# Reshaping a nanobody against Immunity protein 53

Picture a lone phenylalanine on a strand, with leucines and isoleucines for company and acidic side chains all around the neighborhood. That is our site on Immunity protein 53, from Bacteroidota, and our binder is a nanobody of 114 residues.

Here is the target, possibly one domain of the full protein: MKKITVKEPITGETLVLLGQPEDYNGSQGWRIITPEKDSFVMIEQDGTWQVVDDEIHPEIVEAIGKALRTYARYNSLS

And here is the starting nanobody: QVQLVESGGGLVQVGGSLRLSCVVSGSISSIGNAGWYRQAPGKRREMVADITYKDKTKYAGSVKGRFTISRDNAKKTSYLQMNNVKPEDTGVYYCRLSYLRKYWGQGTQVTVSS

Modelled complex:
């Protein structure tokens, strides 16, 4: 489980989320866990992040996805 | 910071109408996902209505067809229009906004009388 710091673009609040790799229908996804313990699954398809099990504002999804891409690229070089 | 202030509660006669408002203070670019919840004495807080950032709505079965949730992003306000109210609609009504955190208002009392 990984800590992901995101500036929430709509409110301007900085939050620390937890991310856990999770298989979604055979695709590599991420379970995102909020400080309030809500969770949702994100997948990246064709360069676009999507939330598969919740209604999350697209600006928020993109901000999290940007942080996840940076993390995933770093770890793929190890 | 983000703060929610409910208004419009009060006494209403059975069969009457009431509109609740939830004004958002603080620097936000949009209302996003919003909801209204209620709590009667001795009961748990229950969902009444939700509206997503795409304007998709969901209602509790007990209020469907009588209540309407809406929002006005320009005014940073969420609304609950309550029509044909019944005694069982009595309770404290709370507005909620959901981003990565949930924000709650202080609650406004609605009392339905005959």
């Amino acid at each position: 489980m990984k800590k992901i710091t995101v500036k929430e673009p709509i409110t301007g609040e900085t939050l620390v989320l937890l991310g856990q790799p999770e298989d979604y229908n055979g695709s590599q996804g991420w379970r995102i866990i909020t400080p309030e313990k809500d969770s949702f699954v994100m997948i990246e398809q064709d360069g676009t992040w999507q939330v598969v099990d919740d209604e999350i504002h697209p600006e928020i999804v993109e901000a999290i996805g940007k942080a996840l891409r940076t993390y995933a690229r770093y770890n793929s070089l190890s | 910071q983000v703060q929610l202030v409910e208004s419009g509660g009060g006494l209403v006669q059975v069969g009457g109408s009431l509109r609740l408002s939830c004004v958002v203070s603080g620097s936000i670019s949009s209302i996003g996902n919003a909801g209204w919840y209620r709590q009667a004495p001795g009961k748990r807080r229950e969902m009444v209505a939700d509206i997503t950032y795409k304007d998709k709505t969901k209602y509790a079965g007990s209020v469907k067809g009588r209540f309407t949730i809406s929002r006005d992003n320009a005014k940073k306000t969420s609304y609950l229009q309550m029509n044909n109210v019944k005694p069982e609609d009595t309770g404290v009504y709370y507005c909620r906004l959901s981003y990565l955190r949930k924000y709650w208002g202080q609650g406004t009392q609605v009392t339905v009388s005959s």

Every structure and binding effect you will meet is a model's prediction, so please take none as an experimental finding. Numbering runs sequentially along each chain, without an antibody scheme.

Our phenylalanine is target F40. At the outset, L100 in the binder's CDR3 rests against it, while binder R101 and K102 pair with acidic target residues. CDR1 lies along the target loop carrying I10 and T11, and CDR2 meets the stretch from E55 to P58. At each step, we compare a variant with the parent sequence, meaning the best design so far.

## Step 1: I28L/Y99H/R101K

Carrying I28L/Y99H/R101K, the binder forms a weaker predicted interaction with the target than the parent sequence does. Binder positions 28 and 99 both lose touch with target T11. The lysine keeps the salt bridge to target E13 but gives up L15 and E36, and binder S29 loses its backbone hydrogen bond to I10. New polar contacts elsewhere apparently fail to compensate, though we cannot blame any one replacement. We keep the parent sequence.

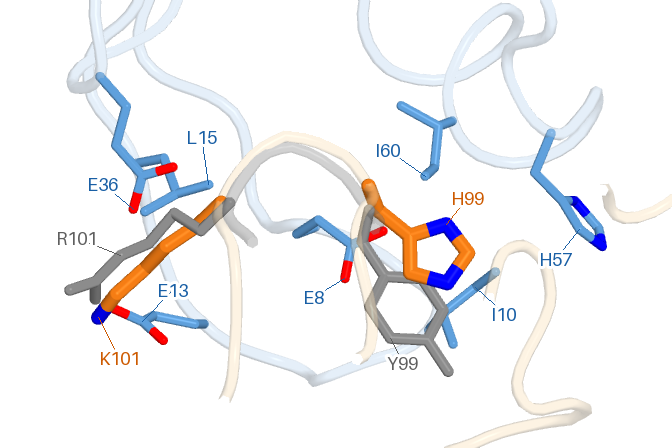
Y99H/R101K near target I10, E13, L15, E36 and I60, with old side chains gray, new ones orange and target residues blue. Each close-up shows one of several predicted models, with close polar atoms joined by dashes; the text goes by what most predictions agree on, which may be fewer bonds.

## Step 2: G32P/T52L/Y99L

If G32P/T52L/Y99L is engineered into this binder, the target is predicted to find it a tighter partner. In CDR1, proline meets target H57 where glycine had no steady contact, and its ring may stiffen the loop. In CDR2, leucine takes over the contact with target E55. Binder L99 lets go of T11 but stays on I10 and I60, natural company for a leucine. The credit belongs to the group, and all three replacements enter the parent sequence.

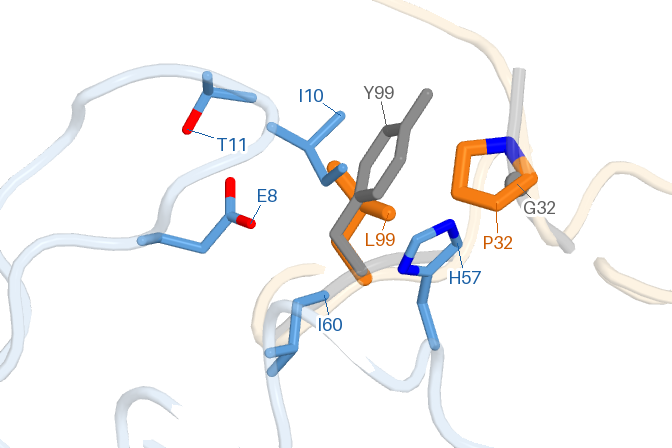
Y99L and G32P beside target I10, T11, H57 and I60.

## Step 3: P32D/R101L

If P32D/R101L is applied to the binder, predicted binding goes down sharply, and the model can no longer place it reliably. In the parent sequence, P32 leans on target H57, while R101 pairs with E13 and covers L15. We have both added a negative charge and removed a positive one against an acidic surface. This step alone cannot separate those effects, and we keep neither replacement.

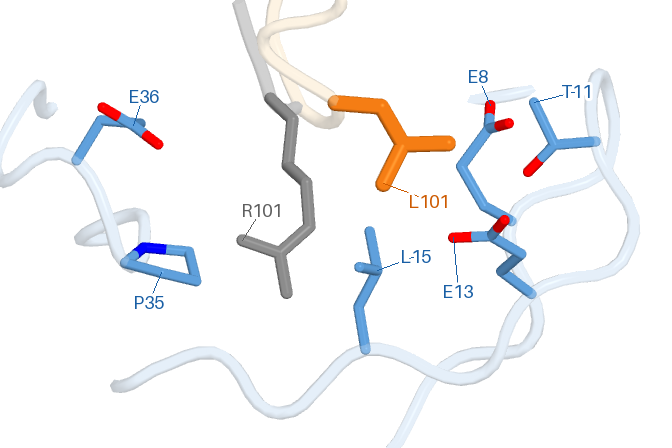
R101L among target E13, L15, P35 and E36.

## Step 4: L100R

Following L100R, modelled binding is greatly reduced, with no trustworthy arrangement of the complex. Look at what the binder's leucine touches: target L15, L17, F40, I60 and I64, with E8 alongside. This is a largely hydrophobic pocket, and a long, charged arginine is probably costly to bury there. The leucine stays.

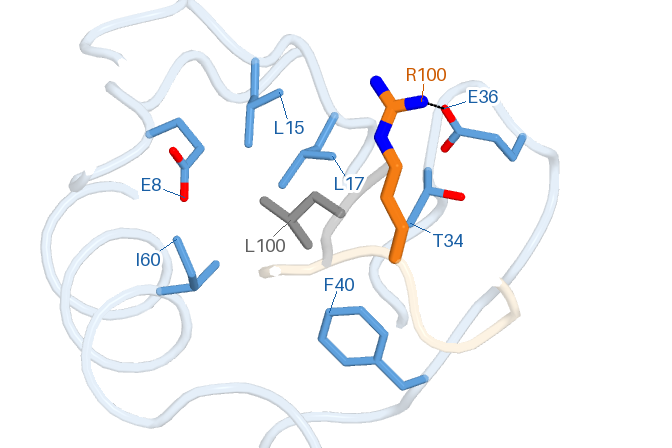
L100R with target E8, L15, L17, F40 and I60.

## Step 5: R101S

R101S in the binder is expected to lower affinity for the target drastically. The docking becomes uncertain, so we can only reason from what is removed. Arginine offers both a charge for target E13 and a long carbon stem for L15. Serine offers neither, and may simply be too small and polar to cover this surface. We discard it.

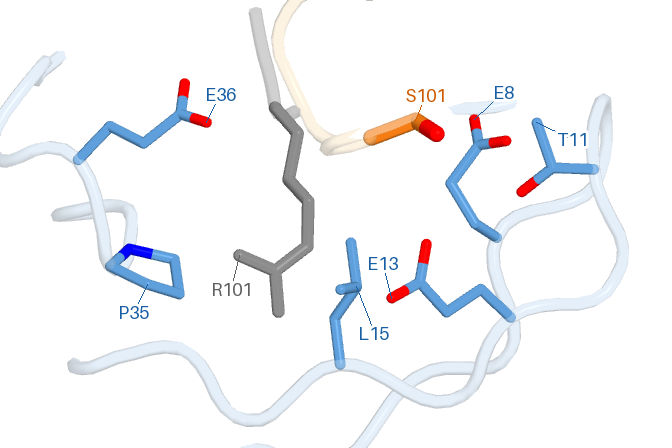
R101S near target E13, L15, P35 and E36.

## Step 6: I28Q/L100P/R101Y

Carrying I28Q/L100P/R101Y, the binder is predicted to interact far more weakly than the parent sequence, and its placement is unresolved. Glutamine puts a polar group where isoleucine lay on target I10 and T11. Proline shortens the side chain that fills the F40 pocket and constrains the CDR3 backbone, while tyrosine brings a rigid ring to the spot beside L15. Any of these could hurt, and none is kept.

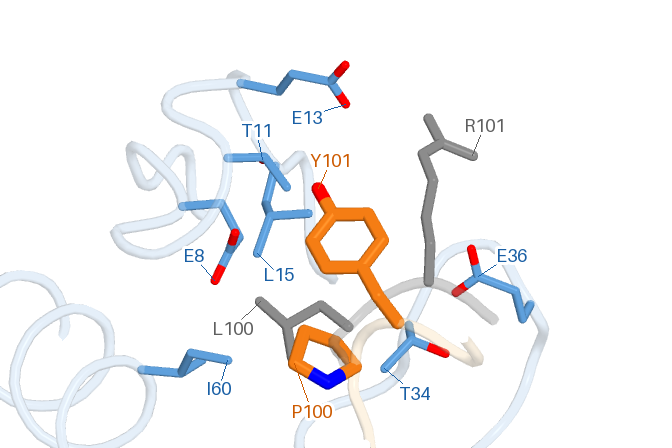
L100P/R101Y with target E8, E13, L15, E36 and I60.

## Step 7: R101L

If R101L alone is engineered into the binder, the target should find it a tighter partner, according to the prediction. The salt bridge to target E13 disappears, and leucine settles against L15, P35 and E36. Exposed salt bridges compete with water, so covering nonpolar surface plausibly pays better here. Now think back to step 3, which differs from this variant only by P32D: the aspartate is what spoils that combination. L101 joins the parent sequence.

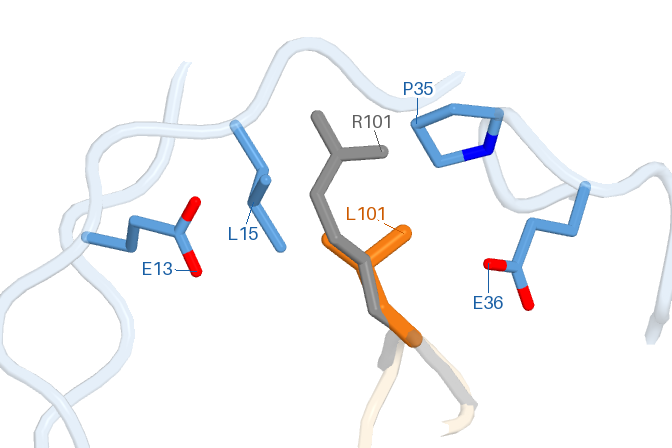
R101L beside target E13, L15, P35 and E36.

## Step 8: L100T/L101R

If L100T/L101R is applied, computed binding goes down. Threonine forms hydrogen bonds with target E8 and still touches L15 and L17, but no longer reaches F40, I60 or I64. Arginine makes salt bridges with target E13 and E36, while binder K102 loses its hold on E36 and D38. The new polar contacts look attractive, yet they seem a poor trade for a filled pocket and the lysine's grip. We retain both leucines.

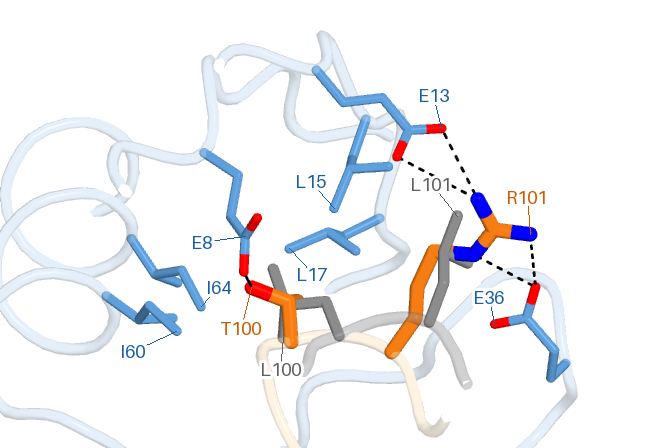
L100T/L101R among target E8, E13, L15, L17, E36, I60 and I64.

## Step 9: N33S/L100F

Following N33S/L100F, predicted binding is heavily reduced, and no dependable complex emerges. Binder N33 in CDR1 normally hydrogen-bonds to the backbone of target E55, which a shorter serine may not reach. Phenylalanine is hydrophobic, but its broad, flat ring may not fit where leucine does. Either explanation is possible, and the parent sequence stands.

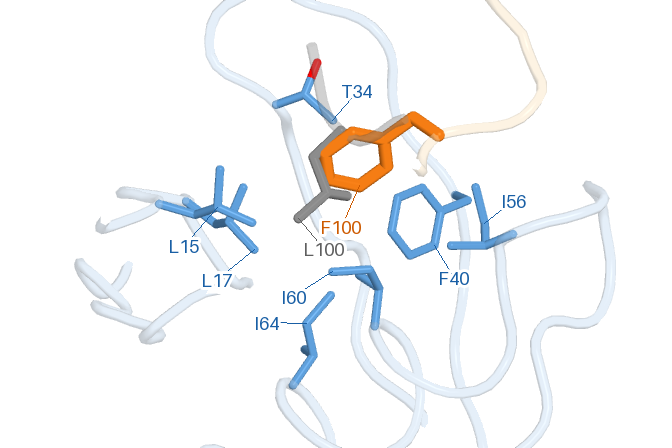
L100F with target L15, L17, F40, I60 and I64.

## Step 10: Y103F

Y103F in the binder is expected to lower affinity. This is a clean comparison, since only a hydroxyl is removed. That hydroxyl on the CDR3 tyrosine hydrogen-bonds to target E13, and the bare ring finds no lasting contact. The lost bond is the likely cause, so we keep the tyrosine.

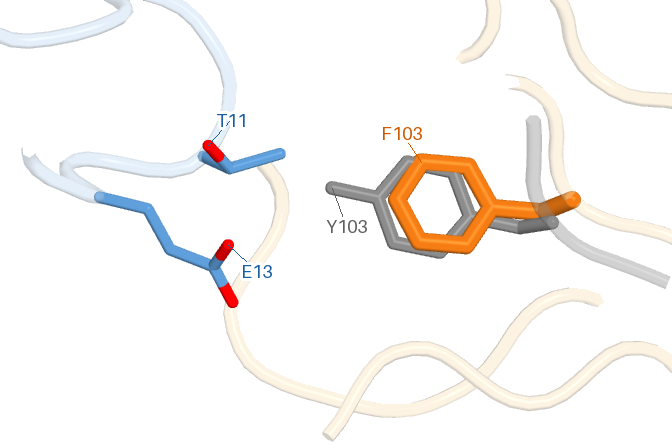
Y103F next to target T11 and E13.

## Step 11: L100N/L101N

Carrying L100N/L101N, the binder has a far weaker predicted interaction, and the model cannot settle on where it sits. Asparagine is close to leucine in size, but its amide wants hydrogen bonds. The target's F40 pocket and the neighboring L15 and P35 offer mostly carbon, which suggests that size alone is not enough. We drop the pair.

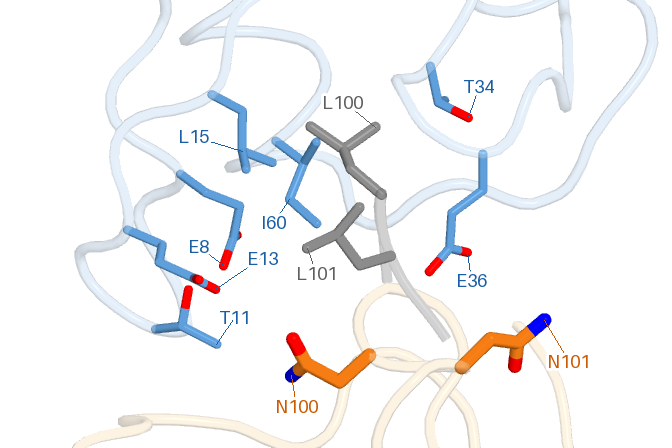
L100N/L101N laid onto the parent sequence's pose, near target E8, L15, E36 and I60.

## Step 12: S30V/L100M/K102R

If S30V/L100M/K102R is engineered in, the target is predicted to find the binder a much looser partner. Valine only grazes target I10, as serine did. Methionine reaches target V6 and E8 but leaves L17 and F40. Arginine preserves the lysine's contacts and adds a salt bridge to E36, while binder I28 slips off T11. Altered pocket packing is a suspect, but these contacts do not readily explain so large a drop. Nothing carries forward.

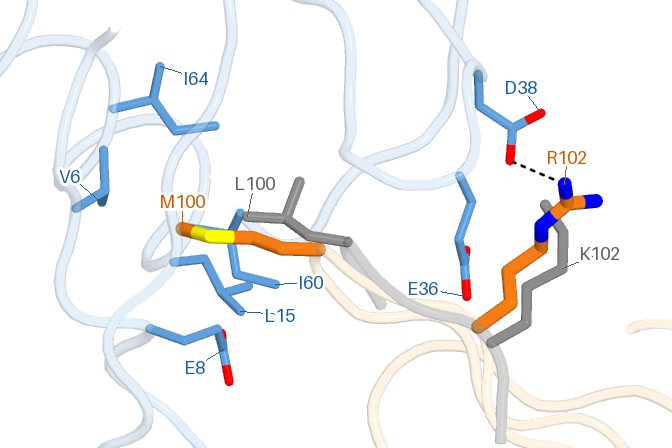
L100M/K102R with target V6, E8, L15, E36, D38, I60 and I64.

## Step 13: L52R/L99F

If L52R/L99F is applied, modelled binding falls steeply, leaving no credible docked structure. You might expect arginine to suit target E55, which binder L52 touches, but a nearby opposite charge guarantees nothing. Phenylalanine may crowd target I10 and I60, although the starting design accommodates tyrosine there. The cause remains open, and we keep the parent sequence.

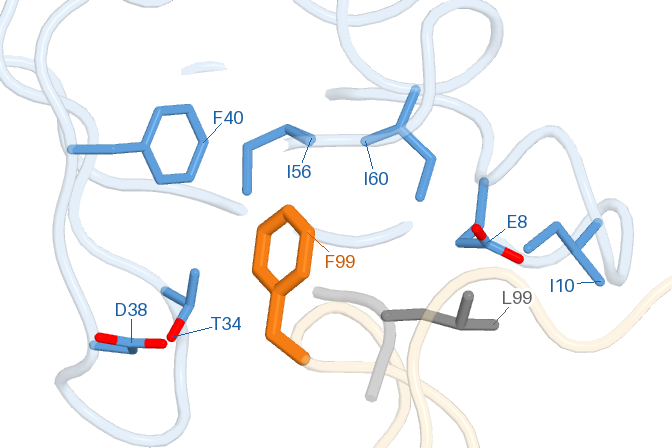
L99F among target I10, F40, I56 and I60.

## Step 14: I28V/S30M

Following I28V/S30M, predicted binding is enhanced. The smaller valine leaves target T11 and just brushes I10. Methionine, however, lies across both I10 and H57, where serine hardly made contact, and binder P32 now meets I10 too. CDR1 seems to benefit from a long, flexible, nonpolar side chain spanning those target loops, though the replacements are not tested separately. Both enter the parent sequence.

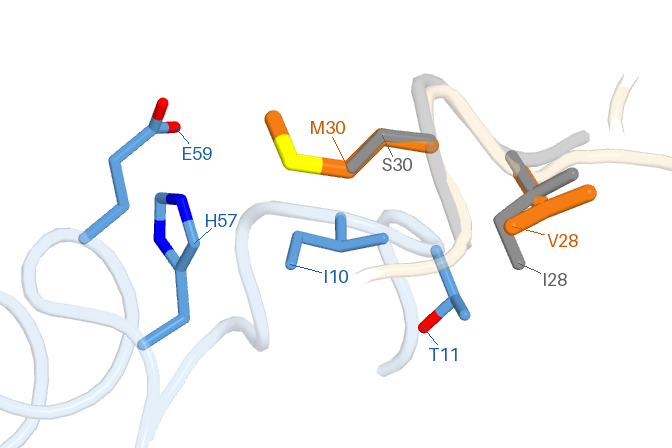
I28V/S30M near target I10, T11, H57 and E59.

## Step 15: K56R

K56R in the binder is expected to leave affinity essentially intact. The CDR2 lysine has no steady partner, whereas arginine forms a salt bridge with target E55. Why no gain? At the edge of the interface, the cost of shedding water and fixing a flexible side chain may cancel the attraction. We stay with lysine.

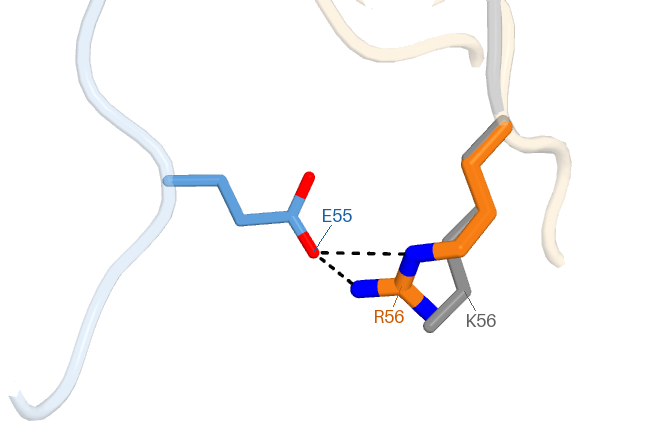
K56R beside target E55.

## Step 16: M30R/L99T/Y103F

Carrying M30R/L99T/Y103F, the binder is predicted to interact much more weakly than the parent sequence. Arginine gains a hydrogen bond to target H57 and a salt bridge to E59, but abandons I10. Threonine keeps I10 and loses I60. Phenylalanine rests on target T11, which the tyrosine by now only skims. Lost hydrophobic packing is a reasonable reading, although Y103F carries its own predicted cost in step 10. We keep none of them.

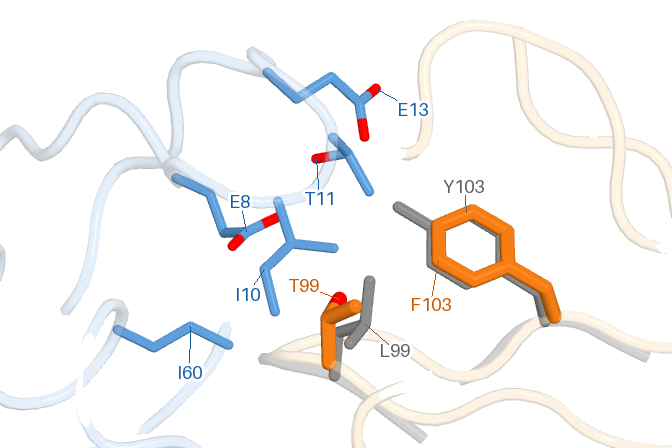
L99T/Y103F with target I10, T11, E13 and I60.

## Step 17: Y53F

If Y53F is engineered into the binder, the target is predicted to find it a practically unchanged partner. Either ring at this CDR2 position lies along target E55, I56, H57 and P58. Here the ring appears to do the work and the hydroxyl looks dispensable, unlike in step 10. With nothing gained, tyrosine stays.

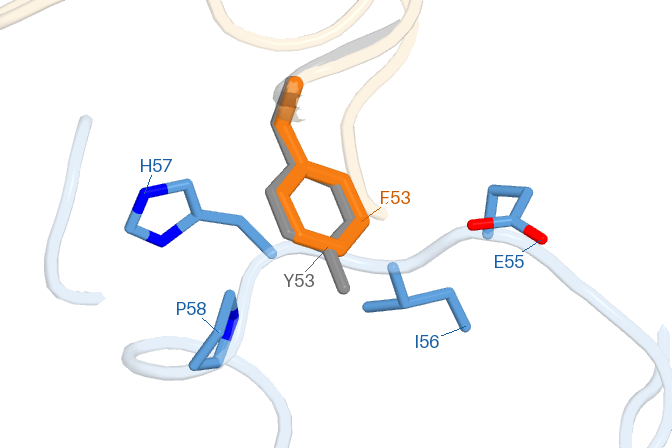
Y53F against target E55, I56, H57 and P58.

## Step 18: S29F/L101H/K102R

If S29F/L101H/K102R is applied, predicted binding drops a long way, and the binder's position becomes doubtful. Binder S29 hydrogen-bonds to the backbone of target I10 through both its own backbone and its hydroxyl, and phenylalanine trades that hydroxyl for bulk. Histidine brings polarity to target L15 and P35, while arginine alters the side chain paired with D38. We cannot apportion the loss, and the parent sequence stands.

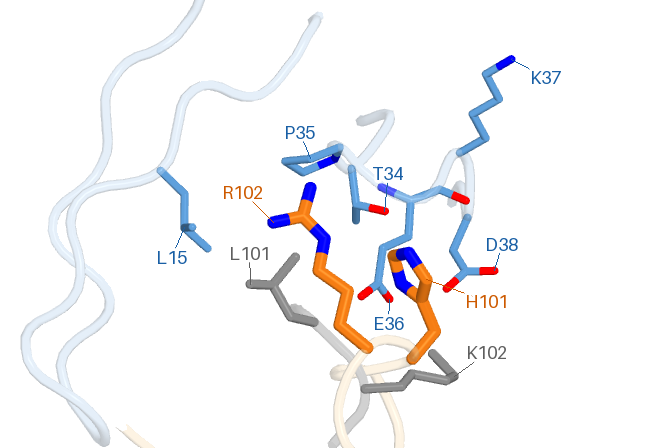
L101H/K102R laid onto the parent sequence's pose, near target L15, P35, E36 and D38.

## Step 19: K54S

Following K54S, computed binding is about the same. This CDR2 lysine makes only glancing contact with target E55, and serine makes no steady contact at all. Its charge apparently contributes little, and we leave the lysine in place.

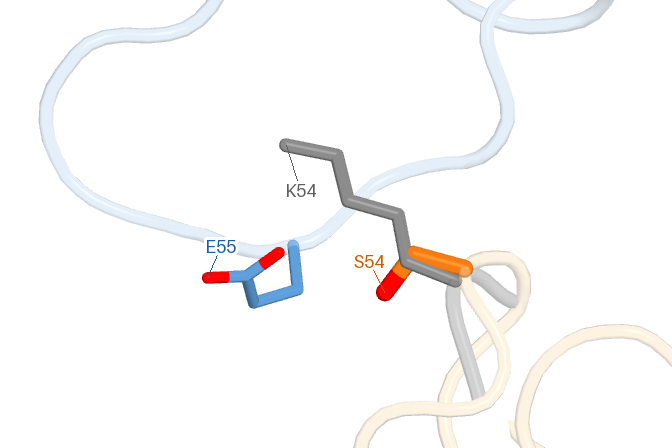
K54S near target E55.

## What this target wants

The best design is the one from step 14, carrying I28V/S30M/G32P/T52L/Y99L/R101L. It is predicted to bind far better than the starting nanobody, with a confidently modelled interface.

Here is its sequence: QVQLVESGGGLVQVGGSLRLSCVVSGSVSMIPNAGWYRQAPGKRREMVADILYKDKTKYAGSVKGRFTISRDNAKKTSYLQMNNVKPEDTGVYYCRLSLLLKYWGQGTQVTVSS

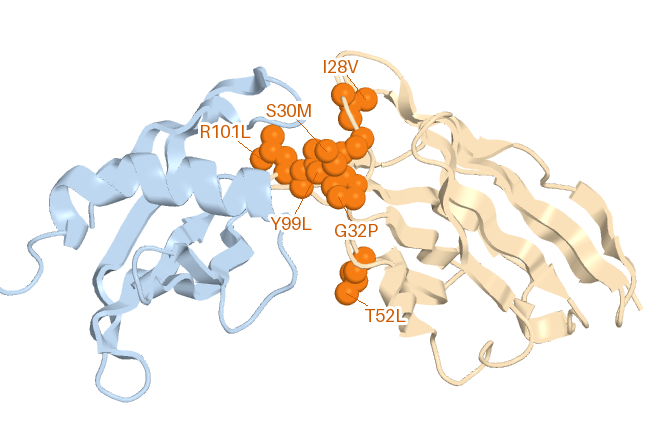
The whole final complex, with the target pale blue, the binder pale orange and side chains that differ from the start as orange spheres.

So what do the predictions favor? Above all, they favor a run of leucines in CDR3. Binder L100 fills the pocket formed by target L15, L17, F40, I60 and I64, and every variant that replaces it fares worse, though only arginine is tested alone. Binder L99 covers target I10 and I60, and L101 covers L15, P35 and E36.

Around that core, they favor nonpolar contact: binder M30 and P32 on target I10 and H57, L52 on E55, and an aromatic ring at position 53 along E55 to P58. The favored design also keeps a few well-placed polar groups, with binder S29 and N33 bonding to the target backbone and K102 holding E36 and D38. Tyrosine is preferred to phenylalanine at binder position 103.

The predictions argue against aspartate at binder position 32, arginine at 100 and serine at 101, and they are indifferent to the changes tried at 54 and 56. However acidic this target looks, they give us little reason to chase extra salt bridges, especially at the expense of its hydrophobic patch.